Q: The target is the CS domain of human protein SHQ1 homolog: MLTPAFDLSQDPDFLTIAIRVPYARVSEFDVYFEGSDFKFYAKPYFLRLTLPGRIVENGSEQGSYDADKGIFTIRLPKETPGQHFEGLN

The starting binder is a nanobody: QGQLVESGGGLVQPGGSLRLSCADAGDGFSYSSVAWYRQAPGKERELVARIYTGGGIKYADFVKGRFTISRDNAKSTLYLQMNSLKPEDTAMYYCARWDIDFPTGEFGNYWGQGTRVTVSA

Structure prediction before any mutation:
């Protein structure tokens, strides 16, 4: 399995994870998250992160795949809206 | 679009059981992460349970062993067996399929219309 490059960013209500996966078949991916644990599977890639704050699976999560750049981006709702996540830099 | 159809909701007494079904007319059911969510009036939508494409299962903490999520890929149907129901389980229950909208590249939950569960004496 390959570990992809990634970037984290945030707004008041969401954590955004951008994952570079140029060889992935994104239609067959899994995204797991609970509390501060995040896992991404898309053959051949696997990414596991301990997030700087807690997120919640309330159905408002949204993703997108830019096929030209090979970037999968997912927005994850924070468990506490407005919480600032430390250490994203 | 409106490919997911929930059924099996109803009125039940506390301690009772219901089995929810979600029929998926789409052709990617076996490859999709699928879930049940619920939303009570005036409250935020919350996950009840999810089956991931790899077969892993997650339950919300409030389930506490009372509900069982399952899927039948041959019938393209998702199930939620709900036992030991409590008044706080009263909500609209939605099935969802996590999938890509290929023309736009957007991923998200694709929702059914919901089935109502009412738990009252």
């Amino acid at each position: 399995m390959l570990t992809p490059a990634f970037d984290l960013s945030q707004d008041p209500d969401f954590l955004t994870i951008a994952i570079r996966v140029p060889y992935a078949r994104v239609s067959e991916f899994d995204v797991y998250f609970e509390g501060s644990d995040f896992k991404f599977y898309a053959k051949p890639y696997f990414l596991r992160l301990t997030l700087p704050g807690r997120i919640v699976e309330n159905g408002s999560e949204q993703g997108s795949y830019d096929a030209d750049k090979g970037i999968f981006t997912i927005r994850l709702p924070k468990e506490t809206p407005g919480q600032h996540f430390e250490g994203l830099n | 679009q409106g490919q997911l159809v929930e059924s099996g909701g109803g009125l039940v007494q506390p301690g009772g059981s219901l089995r929810l079904s979600c029929a998926d007319a789409g052709d990617g059911f076996s490859y999709s992460s699928v879930a049940w969510y619920r939303q009570a009036p005036g409250k935020e939508r919350e996950l009840v349970a999810r089956i991931y494409t790899g077969g892993g299962i997650k339950y919300a903490d409030f389930v506490k062993g009372r509900f069982t999520i399952s899927r039948d890929n041959a019938k393209s149907t998702l199930y939620l067996q709900m036992n030991s129901l409590k008044p706080e389980d009263t909500a609209m229950y939605y099935c969802a399929r996590w999938d890509i909208d290929f023309p736009t590249g957007e991923f998200g939950n694709y929702w059914g219309q919901g089935t109502r569960v009412t738990v009252s004496a």

How does it sit, numbering each chain sequentially rather than by antibody convention?

A: All structures and binding effects here are computed, not measured. In CDR3, F107 lies against target V26, F29, G63, S64 and F72, while binder G105 and F107 pair backbones with target Y65 and G63. CDR2 meets target D30 and Y32, and its R50 and K58 form salt bridges with target E57. Framework residues cover the target loop around N58.

Q: What do I100L, P103G and F107V do? Of the old residues, only F107 has steady contacts, in that largely hydrophobic patch.

A: The modelled interaction gets weaker. L100 reaches target V26, but V107 loses target V26 and F29 while keeping its backbone bond. Valine may fill the space too poorly.

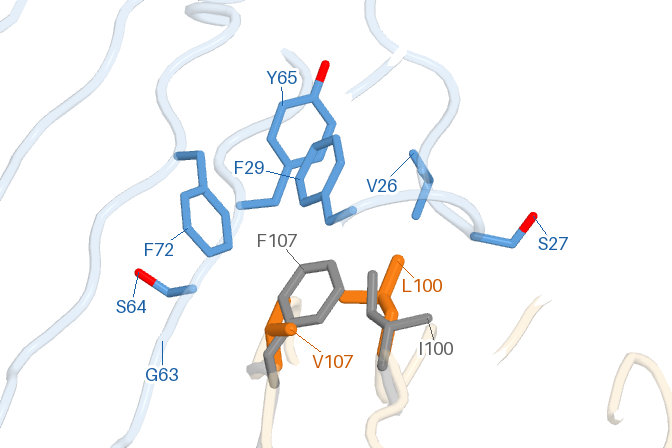
F107V and I100L near target V26, F29 and F72, with old side chains gray, new ones orange and target residues blue. Here and below, any dashes link polar atoms that lie close in one sampled model; only those that persist from model to model count as bonds in the text.

Q: What about T53I, W98L, I100L and E106R? T53 hydrogen-bonds to target D30, W98 rests on target E61, Q62 and I74, and E106 grazes target G63 and S64.

A: The calculation strongly disfavors this variant. No reliable pose emerges, so contacts cannot explain why.

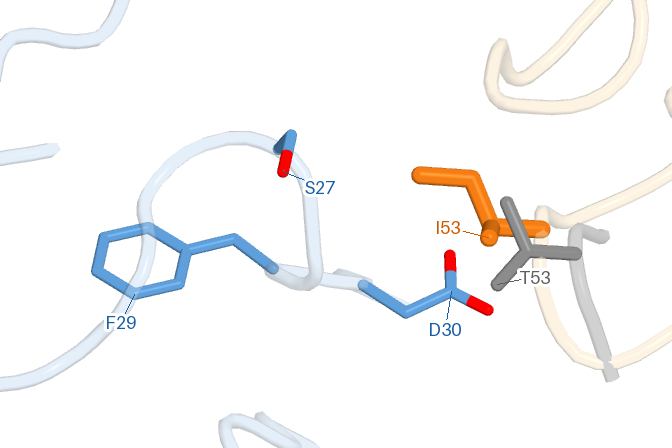
T53I beside target S27, F29 and D30.

Q: And Y52F, W98I and N109H? Besides the tryptophan's contacts, these involve Y52's packing on target Y32 and N109's hydrogen bond to target E61.

A: This variant is far less likely to bind, by the model. Its placement is uncertain, and no single mutation can be blamed.

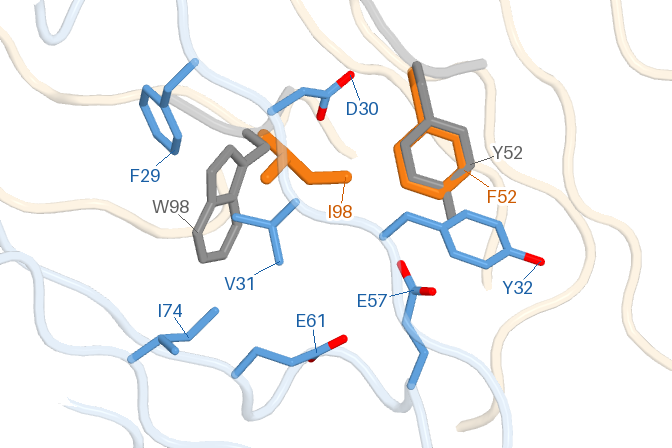
Y52F and W98I near target Y32, E61 and I74.

Q: How do S33H, Y52W, K58R and G105Y fare? S33 skims target D30, Y52 meets target Y32, K58 engages target F33, E34 and E57, and G105 pairs with target Y65.

A: They come out far behind in the prediction. R58 and Y105 preserve the old contacts, and W52 settles on target V31 and F33, but binder T53 loses its hydrogen bonds to target D30. The larger ring may displace CDR2.

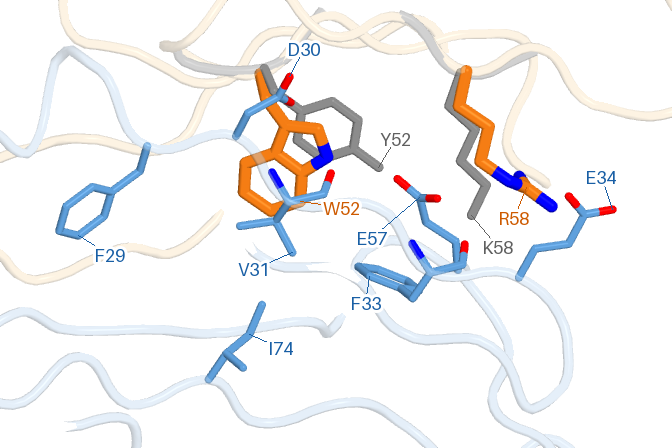
Y52W and K58R near target V31, F33 and E57, with the old binder laid onto the new pose.

Q: What of E106Y and N109H, changing a marginal contact and the amide bonded to target E61?

A: The pair is disfavored by the calculation. Both new residues only brush the target, and target E61 loses its hydrogen bonds from binder positions 109 and 37, a plausible cause.

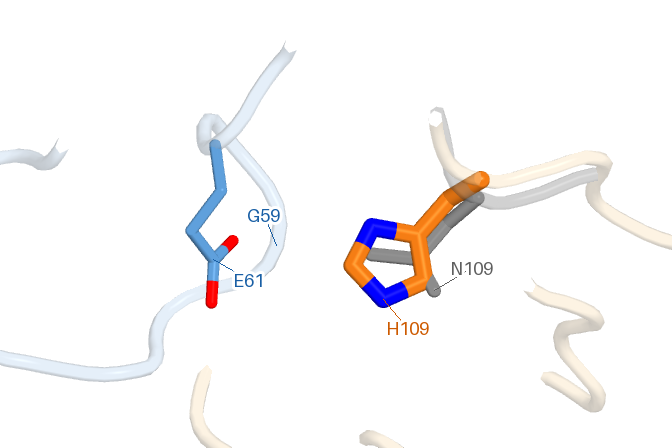
N109H beside target G59 and E61.

Q: Suppose G28A, at a position without steady contact, joins T53I, W98L and E106R, which face target D30, E61 and G63 respectively?

A: Binding is much less likely, by the model. There is no dependable pose to interpret, as with the earlier variant sharing those three mutations.

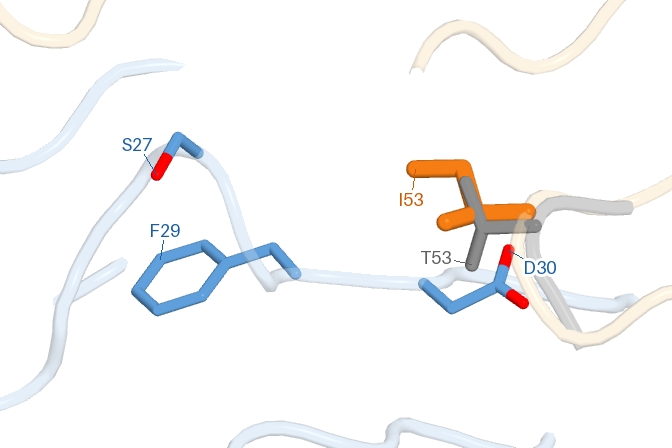
T53I near target S27, F29 and D30.

Q: What happens with W98N and F107Y? The old rings lie on target E61, Q62 and I74, and around target F29 and F72.

A: This variant comes out ahead in the prediction and replaces the start as the incumbent. Y107 keeps the backbone bond and reaches target V31 and I74, N98 hardly contacts anything, and binder I100 gains target F29. Removing the tryptophan may make room for tyrosine, though neither mutation is isolated.

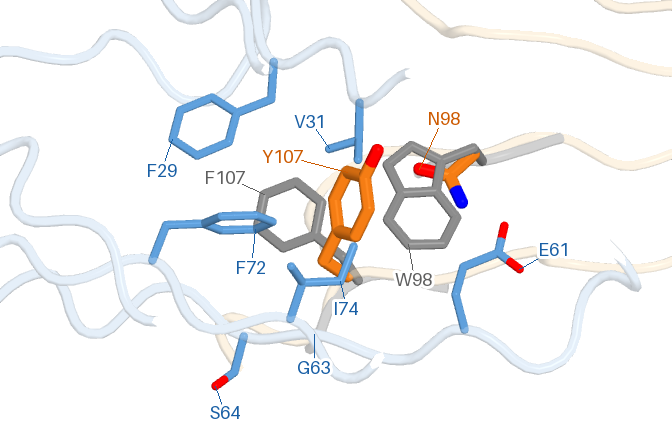
F107Y and W98N among target V31, E61, F72 and I74.

Q: From there, what about T53I, I100L and Y107F? T53 bonds to target D30, I100 touches target V26 and F29, and Y107 spans target V31, G63, F72 and I74.

A: The modelled interaction gets much weaker. I53 lacks the side-chain hydrogen bond, L100 misses target F29, and F107 misses target V31 and I74. Thinner hydrophobic packing probably contributes.

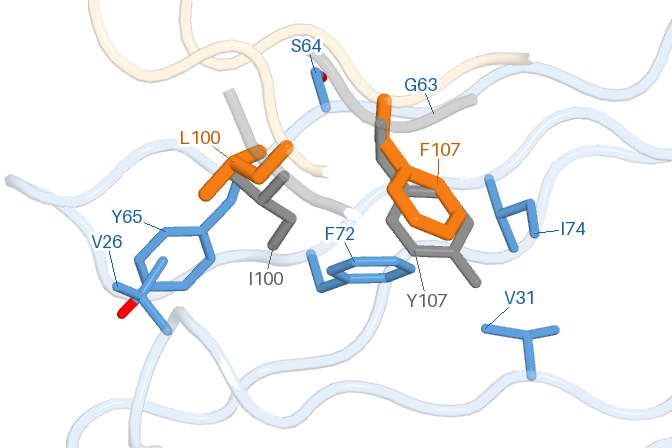
Y107F and I100L near target V26, V31 and I74.

Q: And S33K, T53R, K58V and N109W? The first two sit by target D30, K58 pairs with target E57, and N109 bonds to target G59 and E61.

A: They are heavily disfavored by the calculation, with no trustworthy pose. Losing polar partners for the acidic loop could matter, but that is conjecture.

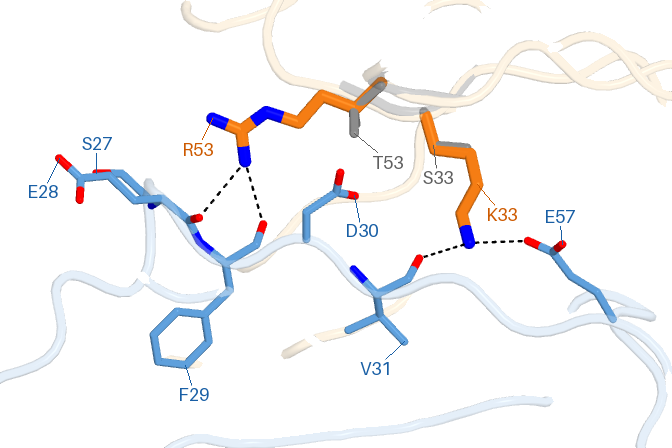
T53R and S33K near target E28, D30 and E57, with the old binder laid onto the new pose.

Q: What follows from D99S, I100L and Y107V? D99 has no stable contact, while the others cover the target's hydrophobic patch.

A: The variant falls far behind in the prediction. V107 picks up target F29 but gives up target V31 and I74, L100 retains only target V26, and binder N109 loses its hydrogen bonds. CDR3 may be less well seated.

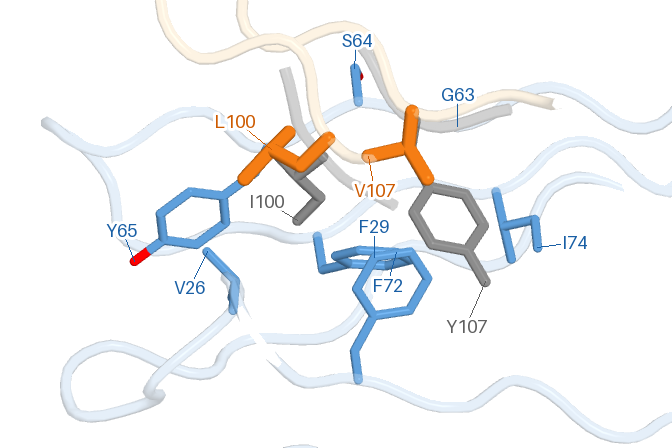
Y107V and I100L near target V26, F29 and I74.

Q: How about Y31I, T53I and F102Y? Binder Y31 grazes target S27, T53 bonds to target D30, and F102 leans on target V26.

A: The calculation slightly favors this variant, making it the incumbent. I53 keeps the backbone bond to target D30 and adds packing on target E28, while the other two contact the same partners as before. That packing may offset the lost hydroxyl.

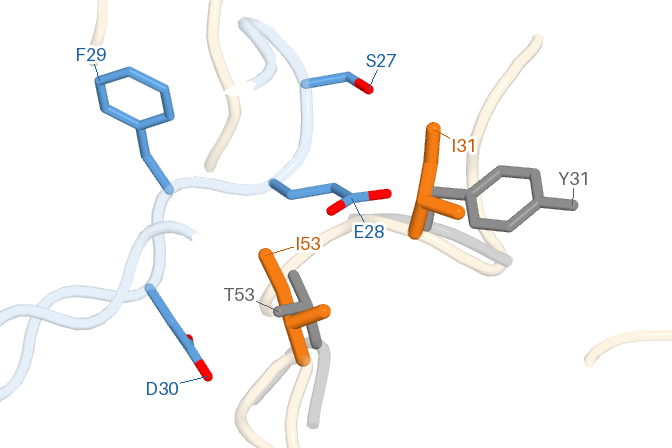
T53I and Y31I beside target S27, E28 and D30.

Q: What do I53L, I100M and E106S do? I53 lies on target E28 and D30, I100 on target V26 and F29, and E106 remains marginal.

A: They make binding less likely, by the model. M100 adds target Y65 and F72, and the other two keep their partners, so the contacts don't explain the decline.

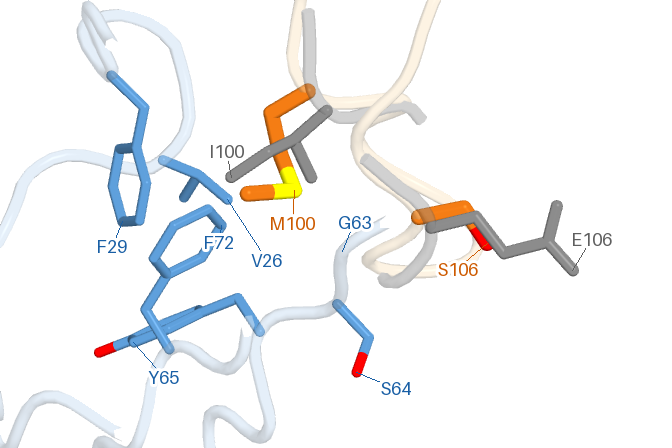
I100M and E106S near target F29, S64, Y65 and F72.

Q: And I31T with Y107L, replacing a light touch on target S27 and the ring against target V31, F72 and I74?

A: This pair trails far behind in the prediction and cannot be placed reliably. Position 107 is the likelier cause, given its larger role at the interface.

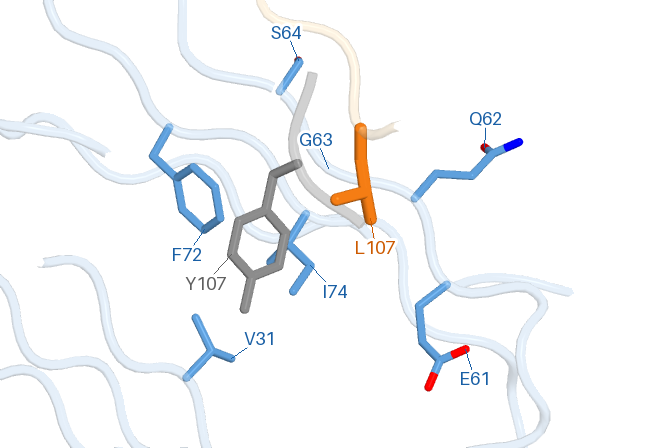
Y107L near target V31, G63, F72 and I74.

Q: What about Y52R and I100Y? Y52 rests on target D30 and Y32, and I100 on target V26 and F29.

A: The modelled interaction weakens sharply. Without a credible pose, lost aromatic packing cannot be distinguished from possible crowding in CDR3.

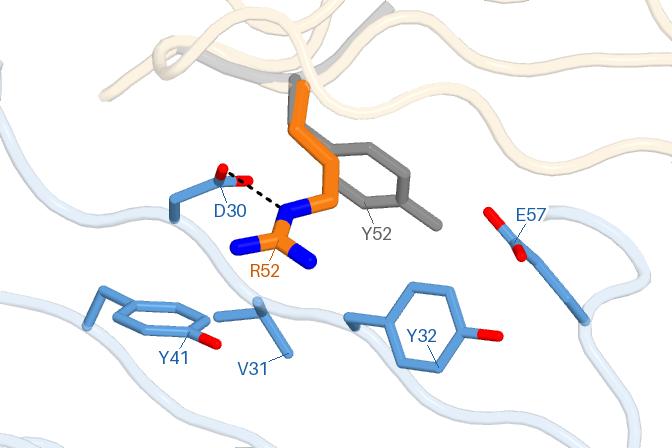
Y52R near target D30, Y32 and E57.

Q: How do E106R and Y107V compare? E106 skims target G63 and S64, beside Y107 in the hydrophobic patch.

A: By the model, this variant is much less likely to bind, and its pose is unresolved. Both mutations have appeared in other losing variants, but never alone.

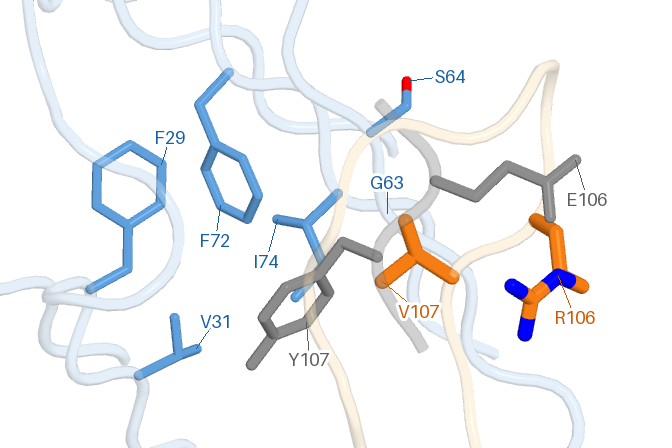
Y107V and E106R near target G63, S64 and F72.

Q: What of I31T, V34L, N98L and Y107I? Binder I31 and N98 brush target S27 and E61 respectively, binder V34 has no steady contact, and Y107 covers target V31, G63, F72 and I74.

A: The modelled interaction gets stronger, and this becomes the incumbent. L98 and I107 both press on target F29. I107 also meets target G63, S64, Y65 and F72, with its backbone bond intact. Binder T31 reaches target E28, binder L34 stays out of contact, and binder R50 gains a salt bridge to target E61. The aliphatic pair may fit jointly around the target's phenylalanine, although no mutation earns sole credit.

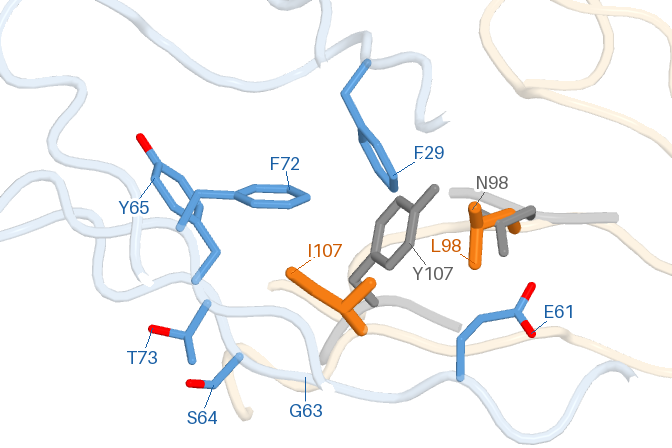
Y107I and N98L near target F29, Y65 and F72.

Q: And S33R, Y52W and I107S? S33 grazes target D30, Y52 lies on target D30 and Y32, and I107 has the packing just described.

A: The calculation strongly disfavors them. The pose shifts, with R33 forming salt bridges to target E57 and E61, and W52 meeting target V31 and I74. S107 hydrogen-bonds to target G63 but loses the packing, which the new charge pairs apparently cannot replace.

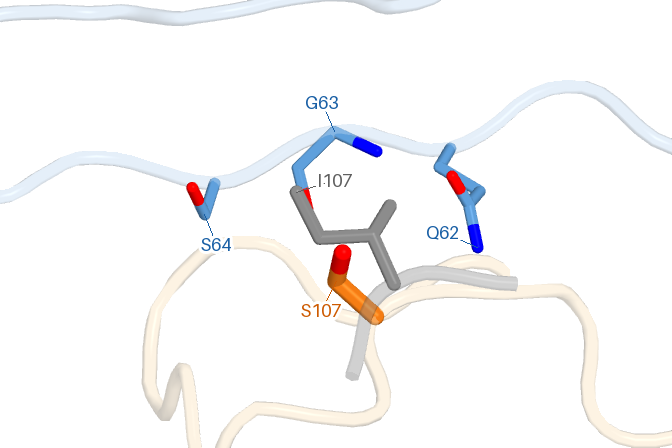
I107S beside target Q62, G63 and S64, with the old binder laid onto the new pose.

Q: Which design is best overall?

A: It carries Y31T, V34L, T53I, W98L, F102Y and F107I, and comes out far ahead of the start in the prediction, with a confidently modelled interface: QGQLVESGGGLVQPGGSLRLSCADAGDGFSTSSLAWYRQAPGKERELVARIYIGGGIKYADFVKGRFTISRDNAKSTLYLQMNSLKPEDTAMYYCARLDIDYPTGEIGNYWGQGTRVTVSA

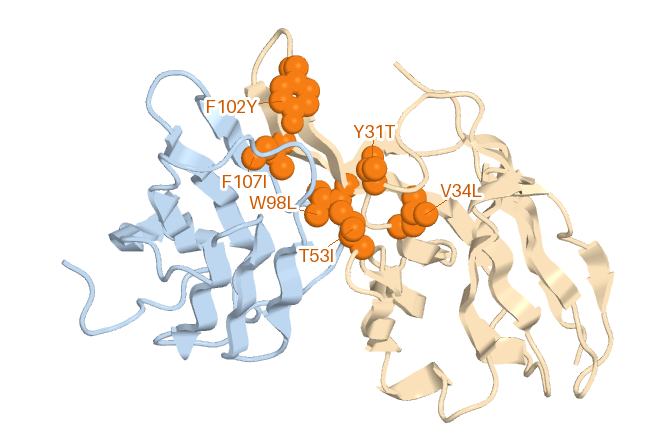
The final complex, with the target pale blue, the binder pale orange and side chains that differ from the start as orange spheres.

Q: What does this target want from a binder?

A: The predictions favor hydrophobic packing around target F29, supplied by binder I53, L98, I100 and I107, alongside backbone bonds to target D30, G63 and Y65. They also favor keeping the binder's positive R50 and K58 by target E57, its N109 amide by target E61, and its Y52 ring on target Y32, with framework Y37, R45, L47 and W111 against the target's E57 to G59 loop.

Fit seems to depend on neighbors: binder Y107 succeeds alongside N98, and I107 alongside L98, while I53 and L98 also occur in losing variants. The calculations argue against valine, leucine or serine at binder position 107, bulky residues at 33, and replacing Y52, I100, E106 or N109. Every variant combines mutations, so each of those cautions is an inference.